The target was a bacterial hydrogenase iron-sulfur subunit, or possibly one domain of it. Its site was a helical surface where leucines, valines and a tyrosine lay among charged, mostly acidic side chains.

Target sequence: MTRENKKIIAFCCAESAYRAADRAGRLRIRYPDNVRVIRIPCAGRVSVLHILKAFEKGAAGVLVMGCQEGACRHLTGNIRAKERVKYAKDLLKEVGINGQRVKMVNFGPDMAQKFAREIEEMVEKIKEEK

Starting antibody Fv: VH: QVQLQESGPGLVKPSETLSLTCTVSGFTVSDNDWHWVRQAPGKGLEWLGVINKSGTTNYNTPFTSRLTISVDTSKNQFSLKLSSVTAADTAVYYCARGKLFKLDHWGQGTLVTVSS VL: EIVLTQSPDFQSVTPKEKVTITCRASQSVILLLHWYQQKPDQSPKLLIKHSYISVSGIPSRFSGSGSGTDFTLTINSLEAEDAATYYCQQSLQPPWTFGQGTKLEIK

In silico complex, binder last:
């Protein structure tokens, strides 16, 4: 089994998932190292085209990581992100790509273990498709 | 069955407003993106603009000051208004549905002639 | 604005021959390039979506290929009913744009 894994792109909300990712690093919580974390102000800034461009550049999976419901400064941002991820899933399916390669997930800033688990799950999903 | 049908005046005087309606059946107008495309006689296709399901519009650059695309959900229709027309606006006008970044359903087209 | 340049502009073709039409984009459009067929006095009809995916009901002699900037529509064994103008169209970014068209006529 090769140790080479294709890249996962994680768009992380600065107020929640990015802090969870940083906390996971400080706590030395292990997770696969084939992830690129991209800090964003709000998950609602992620467009369908951002998701498509990630796949064009060789990403095997994309995670859109937003705030917990009720803790988000941007009340509609998670709703918008969820709609765009659904649209991206449908588009991937039209071209014969598993729609589960893109996923929307919600985080609080303390959820370092959840951050690590979501990365592991995406890596395993991609490996199973091979 | 999905059908899109353009309707409106076939003749418009210069400087006036061209107004067309697309009647949609088989789809709910609020659930889709709706486009207008035109074709001058003997020429190629020109994208005019879109109104997406959120109500946001995007117009081709030459038309940003003259074009309005709107939706009437109660009649399941969307419409085009192009102000200050000239002979250069003579064309067949098509309405079309946008889905997953493509135009998969087109109306029959209606010729609009701009002439005094 | 993304410019699409088709080649050739016009082609007169003998039935049963293979026809190839190309579309070059001024910048990458990924796979967001589509092909339309427009027969005389008819509206355009979506033929190939996302570069290579045939629309349901389209004859198998039509196929598409390419990604990024260079795309091809192929008609294997041309039939008389294929006489039409063919357009490529990009939907990566507004304004959505079409190629100038390729007119096919039967010899």
């Amino acid at each position: 089994m090769t140790r080479e894994n294709k890249k996962i792109i994680a768009f992380c909300c600065a107020e929640s998932a990015y802090r969870a990712a940083d906390r996971a690093g400080r706590l030395r919580i292990r997770y696969p190292d084939n992830v690129r974390v991209i800090r964003i102000p709000c998950a609602g800034r992620v467009s369908v085209l951002h998701i498509l461009k990630a796949f064009e550049k060789g990403a095997a999976g994309v995670l859109v990581m937003g705030c917990q419901e009720g803790a988000c400064r941007h009340l509609t941002g998670n709703i918008r992100a969820k709609e765009r991820v659904k649209y991206a899933k449908d588009l991937l399916k039209e071209v014969g790509i598993n729609g589960q390669r893109v996923k929307m997930v919600n985080f609080g800033p303390d959820m370092a273990q959840k951050f690590a688990r979501e990365i592991e799950e995406m890596v395993e999903k991609i490996k199973e498709e091979k | 069955q999905v059908q899109l049908q353009e309707s409106g005046p076939g003749l418009v005087k210069p400087s006036e407003t061209l107004s067309l309606t697309c009647t949609v059946s088989g789809f709910t107008v609020s659930d889709n993106d709706w486009h207008w495309v035109r074709q001058a006689p003997g020429k190629g296709l020109e994208w005019l603009g879109v109104i997406n399901k959120s109500g946001t519009t995007n117009y081709n650059t030459p038309f940003t000051s003259r074009l309005t695309i709107s939706v009437d959900t109660s009649k399941n229709q969307f419409s085009l208004k192009l102000s200050s027309v000239t002979a250069a606006d003579t064309a067949v006008y098509y309405c079309a549905r946008g889905k997953l970044f493509k135009l998969d359903h087109w109306g029959q087209g209606t010729l609009v002639t701009v002439s005094s | 604005e993304i410019v699409l340049t088709q080649s050739p502009d016009f082609q007169s073709v003998t039935p049963k021959e293979k026809v190839t039409i190309t579309c070059r984009a001024s910048q990458s459009v990924i796979l967001l390039l589509h092909w339309y067929q427009q027969k005389p006095d008819q509206s355009p009809k979506l033929l190939i979506k996302h570069s290579y995916i045939s629309v349901s009901g389209i004859p198998s002699r039509f196929s598409g290929s390419g990604s990024g900037t260079d795309f091809t529509l192929t008609i294997n064994s041309l039939e008389a009913e294929d006489a039409a103008t063919y357009y490529c169209q990009q939907s990566l970014q507004p304004p959505w744009t079409f190629g100038q068209g390729t007119k096919l006529e039967i010899k």

The structures and binding outcomes described here all came from computation, and none was measured. Residues are numbered sequentially along each chain, not by an antibody scheme.

The starting design served as the first lead. Each variant was built on the current lead and compared with it, and only favorable variants were carried forward.

## Light-chain K49R/L92V

The light-chain pair K49R/L92V was computed to be unfavorable. In the lead, framework residue K49 formed a salt bridge with target E94, and L92 in CDR-L3 rested against target L49. The variant could not be placed reliably on the target, and this comparison alone could not assign the loss to either mutation.

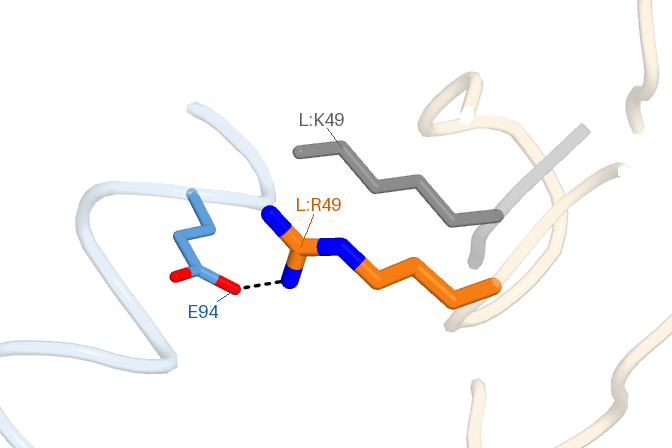
Light-chain K49R beside target E94, with the old side chain in gray, the new one in orange and the target residue in blue. The close-ups each come from a single predicted structure, whose polar contacts are dashed; the description keeps to bonds found in a majority of the models.

## Heavy-chain L100D

Heavy-chain L100D, in CDR-H3, was computed to be unfavorable. The leucine had lain against target Y87, D90, L91 and E94, with a backbone hydrogen bond to Y87. No dependable binding mode emerged for aspartate, which plausibly gave up nonpolar contact while bringing a negative charge close to two acidic residues.

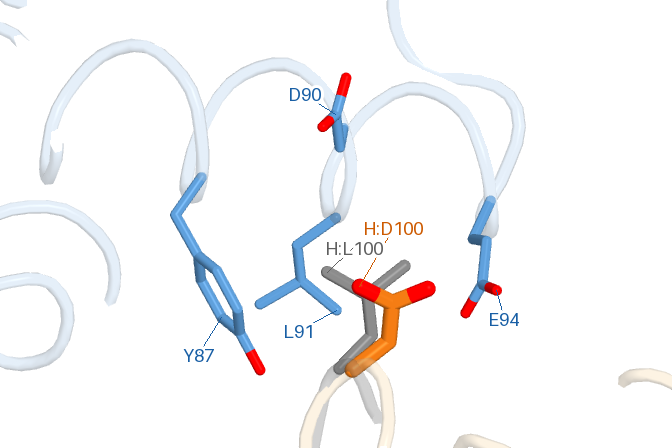
Heavy-chain L100D overlaid on the earlier design's pose, with target Y87, D90, L91 and E94.

## Heavy-chain F101I

The computed effect of heavy-chain F101I was neutral. This CDR-H3 phenylalanine had touched target V48, Y87 and L91, whereas isoleucine reached only Y87. The binder shifted, losing contacts that included the salt bridge from light-chain K49 to target E94. New contacts may have compensated: light-chain I30 met target L49, and light-chain S91 made a backbone hydrogen bond to target Y87.

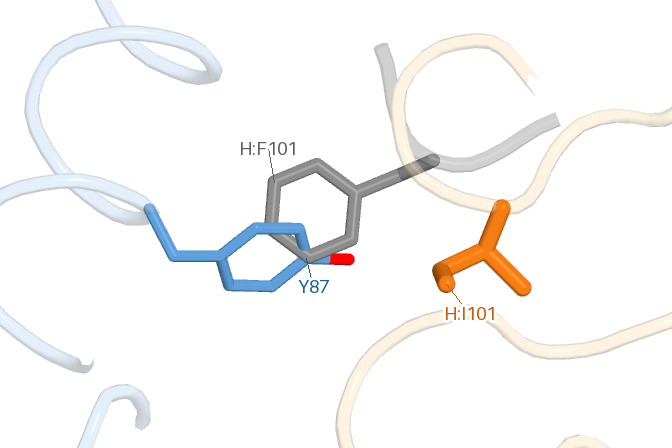
Heavy-chain F101I near target Y87, with the old binder overlaid on the new pose.

## Heavy-chain K99H

Heavy-chain K99H was computed to be favorable, and this variant became the current lead. At this CDR-H3 position, lysine and histidine both merely grazed target Y87. The mutation exchanged a flexible, charged side chain for a mostly neutral ring, but the contacts did not explain the gain.

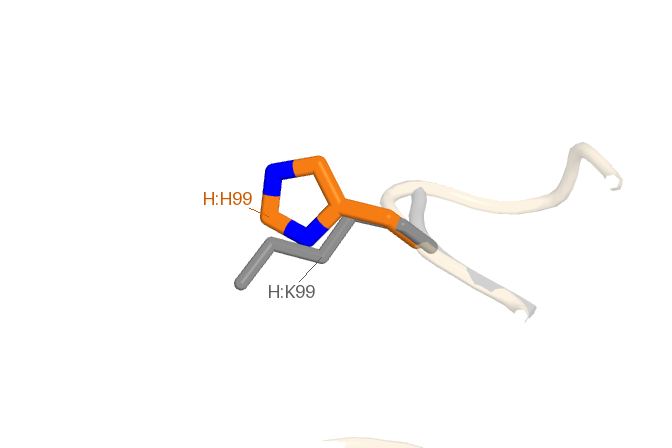
Heavy-chain K99H, with no target residue near enough to be drawn.

## Heavy-chain F101V

Heavy-chain F101V made little computed difference, so phenylalanine stayed. Valine kept the packing and backbone hydrogen bond with target Y87 but fell short of target V48 and L91. Heavy-chain L100 also lost its hydrogen bond to target Y87, and light-chain H50 its contact with target L91. Why these losses were tolerated was unclear.

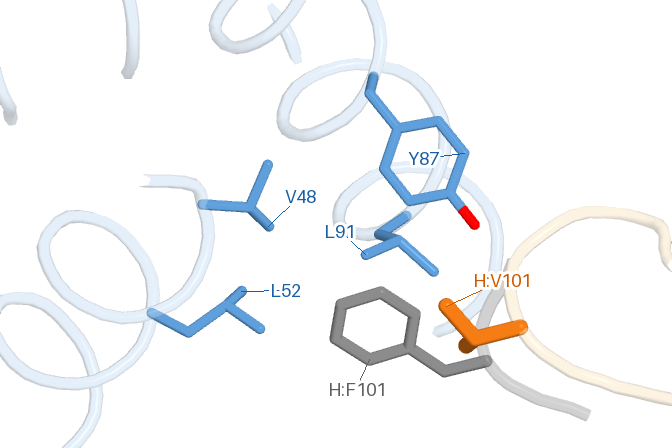
Heavy-chain F101V among target V48, L52, Y87 and L91.

## Light-chain L92V

On its own, light-chain L92V was computed to be favorable and joined heavy-chain K99H in the current lead. Valine sat against target L49 just as leucine had. With the partner unchanged, one possible reason was that the shorter, less flexible side chain made the same nonpolar contact more comfortably.

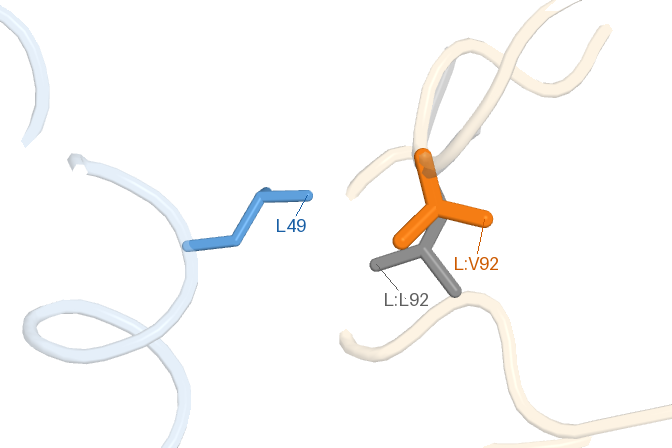
Light-chain L92V next to target L49.

## Light-chain I30K

Light-chain I30K, in CDR-L1, was computed to be strongly unfavorable. Isoleucine had lain across target L52, K53 and E56, and the lysine variant had no reliable placement. Although lysine could in principle pair with target E56, poorer cover for L52 and repulsion from K53 may have mattered more.

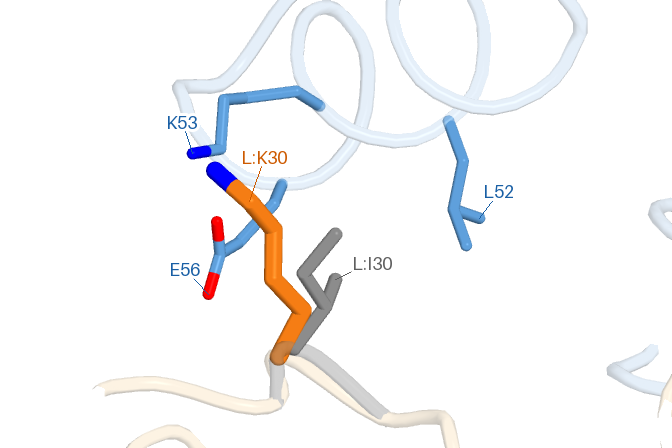
Light-chain I30K overlaid on the earlier design's pose, with target L52, K53 and E56.

## Light-chain I30L

Light-chain I30L was computed to be neutral and was not kept. Leucine retained the contacts with target L52 and E56 and gave up the one with K53. An aliphatic side chain of this size seemed sufficient, wherever it branched.

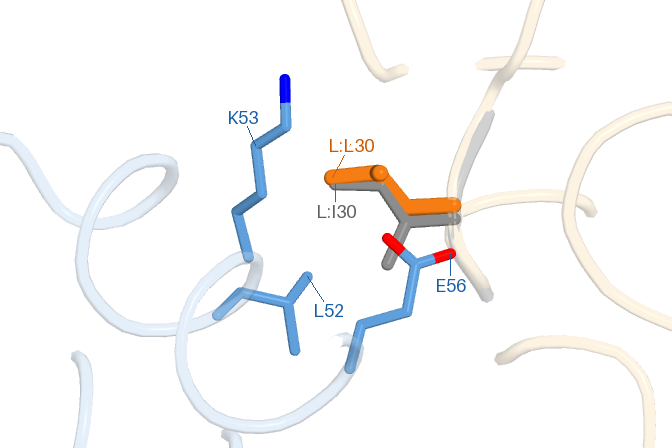
Light-chain I30L beside target L52, K53 and E56.

## Heavy-chain L100N

For heavy-chain L100N, the computed outcome was strongly unfavorable. Leucine had spanned target Y87, D90, L91 and E94, while the asparagine variant yielded no trustworthy complex. Since asparagine is uncharged, repulsion could not account for both this result and L100D. The likelier common cause was the loss of leucine's nonpolar surface.

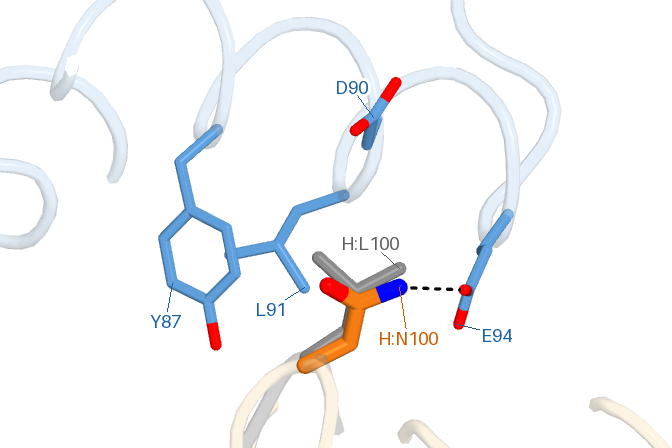
Heavy-chain L100N with target Y87, D90, L91 and E94.

## Heavy-chain F101H

Heavy-chain F101H was computed to be unfavorable. In the current lead, phenylalanine touched target V48, L49, Y87 and L91. Histidine kept only Y87, adding a backbone hydrogen bond to it, and light-chain K49 stopped packing against target E94. Isoleucine and valine had also lost reach without a penalty, so histidine's polarity was the more probable cause.

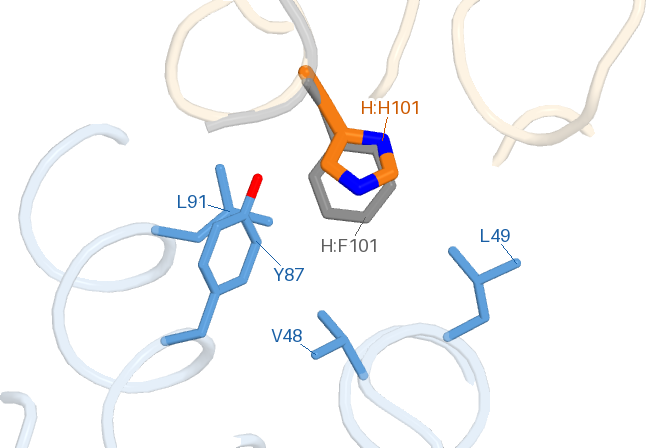
Heavy-chain F101H among target V48, L49, Y87 and L91.

## Light-chain L31I/I53V

Together, light-chain L31I/I53V were computed to be favorable, and both entered the current lead. In CDR-L1, L31 had lacked a stable partner, whereas I31 reached target L52 and V95. In CDR-L2, I53 had touched target V95, and V53 touched E94 as well. Light-chain Y52 lost its hydrogen bond to the backbone of target V95. The broader packing may have outweighed that loss, though neither mutation could be credited separately.

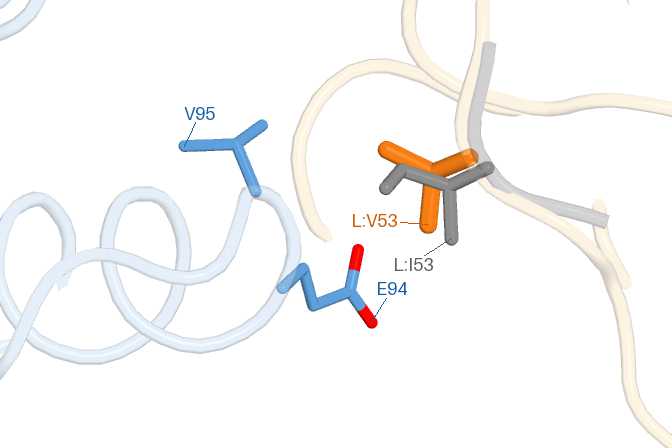
Light-chain I53V beside target E94 and V95.

## Light-chain I30W

An unfavorable outcome was computed for light-chain I30W. Of isoleucine's partners, target L52, K53 and E56, tryptophan retained only E56. Light-chain L32 also parted from target L52, and light-chain V92 from target L49. Heavy-chain F101 gained target L52 and light-chain Y52 recovered its hydrogen bond, but the large ring apparently disturbed more packing than these could replace.

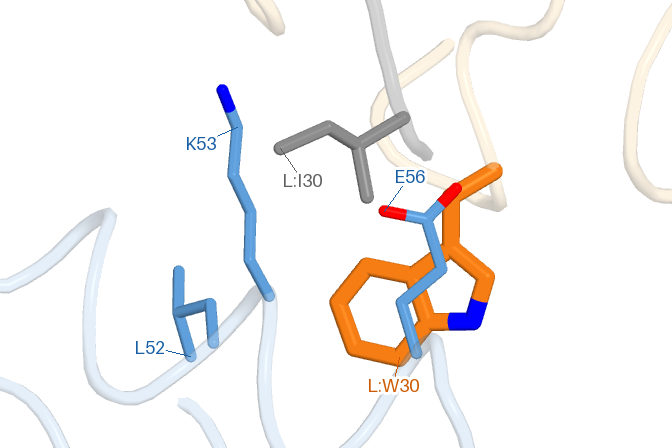
Light-chain I30W with target L52, K53 and E56.

## Light-chain K49R

Taken alone, light-chain K49R was computed to be unfavorable. Arginine preserved the salt bridge to target E94, and heavy-chain F101 gained a backbone hydrogen bond to target Y87, so the contacts offered no clear cause. Given the favorable result for light-chain L92V, arginine was the likely liability in the earlier K49R/L92V pair.

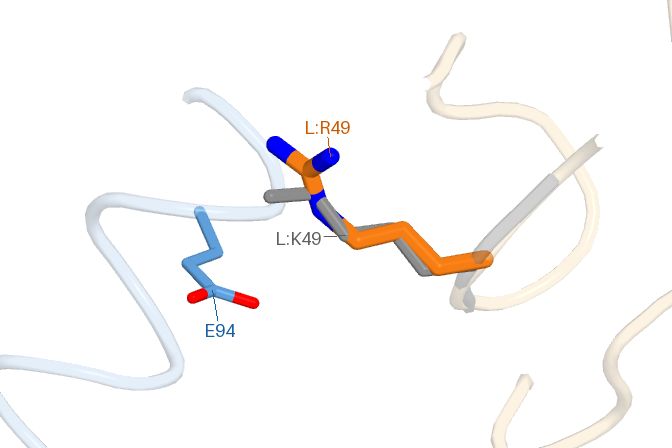
Light-chain K49R next to target E94.

## Light-chain Y52E

Light-chain Y52E, in CDR-L2, was computed to be neutral, and tyrosine was retained. In the current lead the tyrosine only brushed target V95, and glutamate made no lasting contact. A position so peripheral could apparently absorb a large change in chemistry.

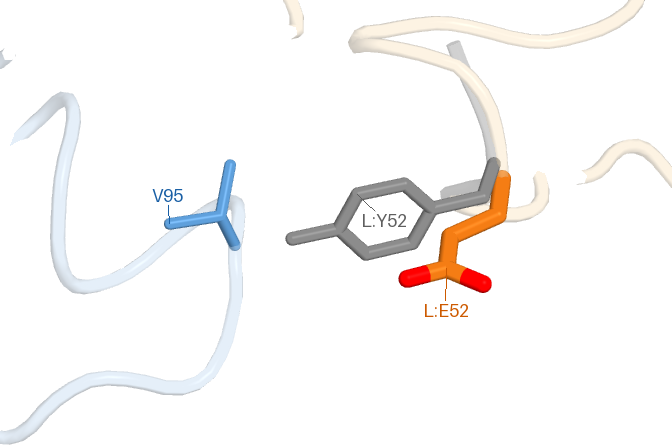
Light-chain Y52E near target V95.

## Light-chain L32Y

The computed effect of light-chain L32Y, in CDR-L1, was unfavorable. Tyrosine kept leucine's contact with target L52 and added L91, but its neighbors rearranged. Heavy-chain F101 traded target V48 and L49 for L52 and a backbone hydrogen bond to Y87. Light-chain H50 gained packing against target E94, while light-chain I30 lost target L52. The larger ring may have crowded an already filled patch.

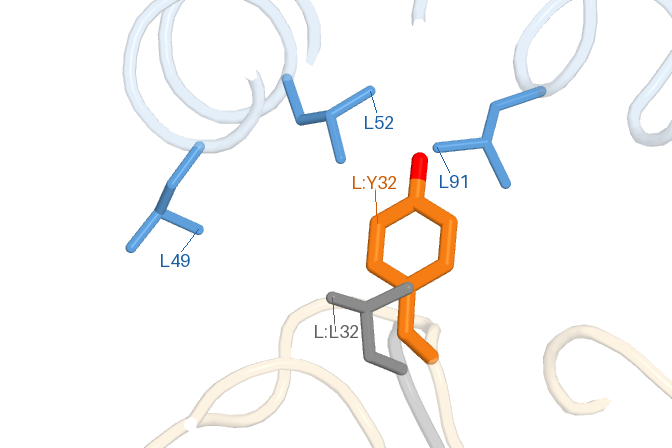
Light-chain L32Y among target L49, L52 and L91.

## Heavy-chain K102N

Heavy-chain K102N, in CDR-H3, was computed to be unfavorable. Lysine had formed a salt bridge with target E94, whereas the shorter, neutral asparagine found no stable partner. Heavy-chain F101 gained a backbone hydrogen bond to target Y87, which seemingly did not make up for the lost charge pair.

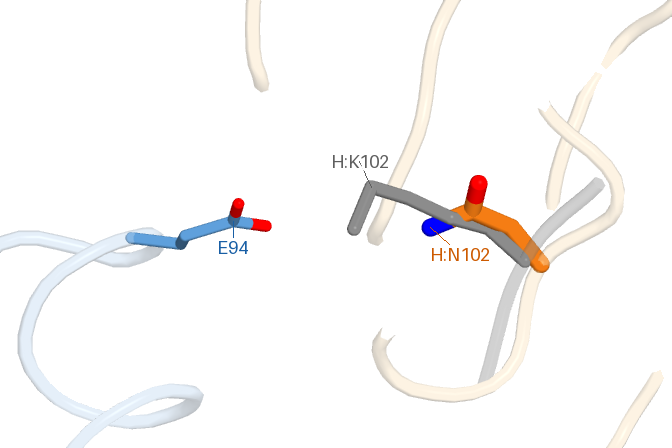
Heavy-chain K102N near target E94.

## Heavy-chain K102N/light-chain V53L

The combination heavy-chain K102N/light-chain V53L was computed to be strongly unfavorable. In the lead, the lysine paired with target E94 and the valine lay against target E94 and V95. The variant could not be positioned with confidence. Its penalty exceeded that of K102N alone, suggesting that the longer leucine added a cost, at least once the salt bridge was gone.

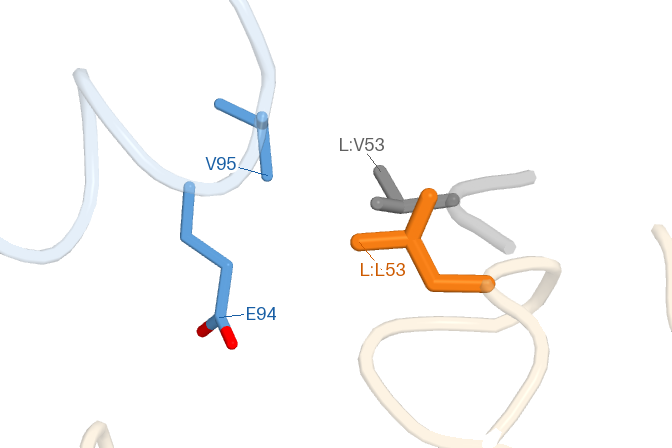
Light-chain V53L beside target E94 and V95.

## Final design

The best design was the lead established by light-chain L31I/I53V, which also carried heavy-chain K99H and light-chain L92V. It was computed to be far more favorable than the starting design, with moderate confidence in its predicted interface.

Final sequence: VH: QVQLQESGPGLVKPSETLSLTCTVSGFTVSDNDWHWVRQAPGKGLEWLGVINKSGTTNYNTPFTSRLTISVDTSKNQFSLKLSSVTAADTAVYYCARGHLFKLDHWGQGTLVTVSS VL: EIVLTQSPDFQSVTPKEKVTITCRASQSVIILLHWYQQKPDQSPKLLIKHSYVSVSGIPSRFSGSGSGTDFTLTINSLEAEDAATYYCQQSVQPPWTFGQGTKLEIK

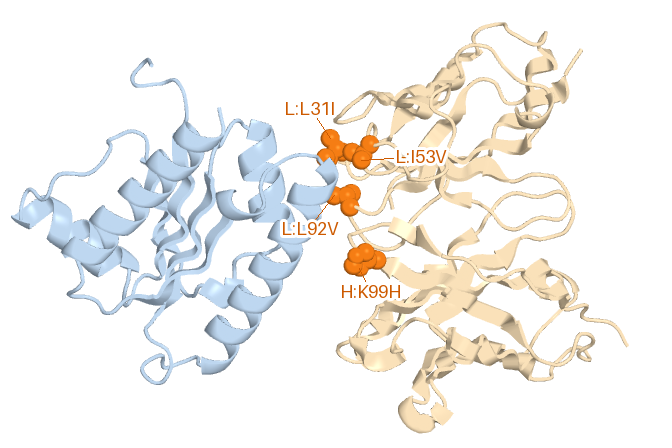
The whole final complex, with the target in pale blue, the binder in pale orange and side chains that differ from the start as orange spheres.

## What the predictions favored

The predictions favored nonpolar cover over the target's exposed helical surface. Heavy-chain position 100 did best as leucine, against target Y87 and L91. Heavy-chain position 101 accepted phenylalanine, isoleucine or valine. Around target L49, L52 and V95, modest aliphatic residues were preferred on the light chain: isoleucine or leucine at 30, leucine at 32, valine at 92, and I31 with V53 as a pair.

Target E94 was the polar anchor, with salt bridges from heavy-chain K102 and light-chain K49 and a hydrogen bond from light-chain H50, which was never varied. At the margins, histidine was preferred to lysine at heavy-chain 99 for no evident reason, and light-chain 52 tolerated glutamate.

The changes to avoid, on these predictions, were polar or charged residues at heavy-chain 100 and 101 or light-chain 30, bulky aromatics at light-chain 30 and 32, and replacement of either lysine facing target E94, even by arginine in the case of light-chain K49.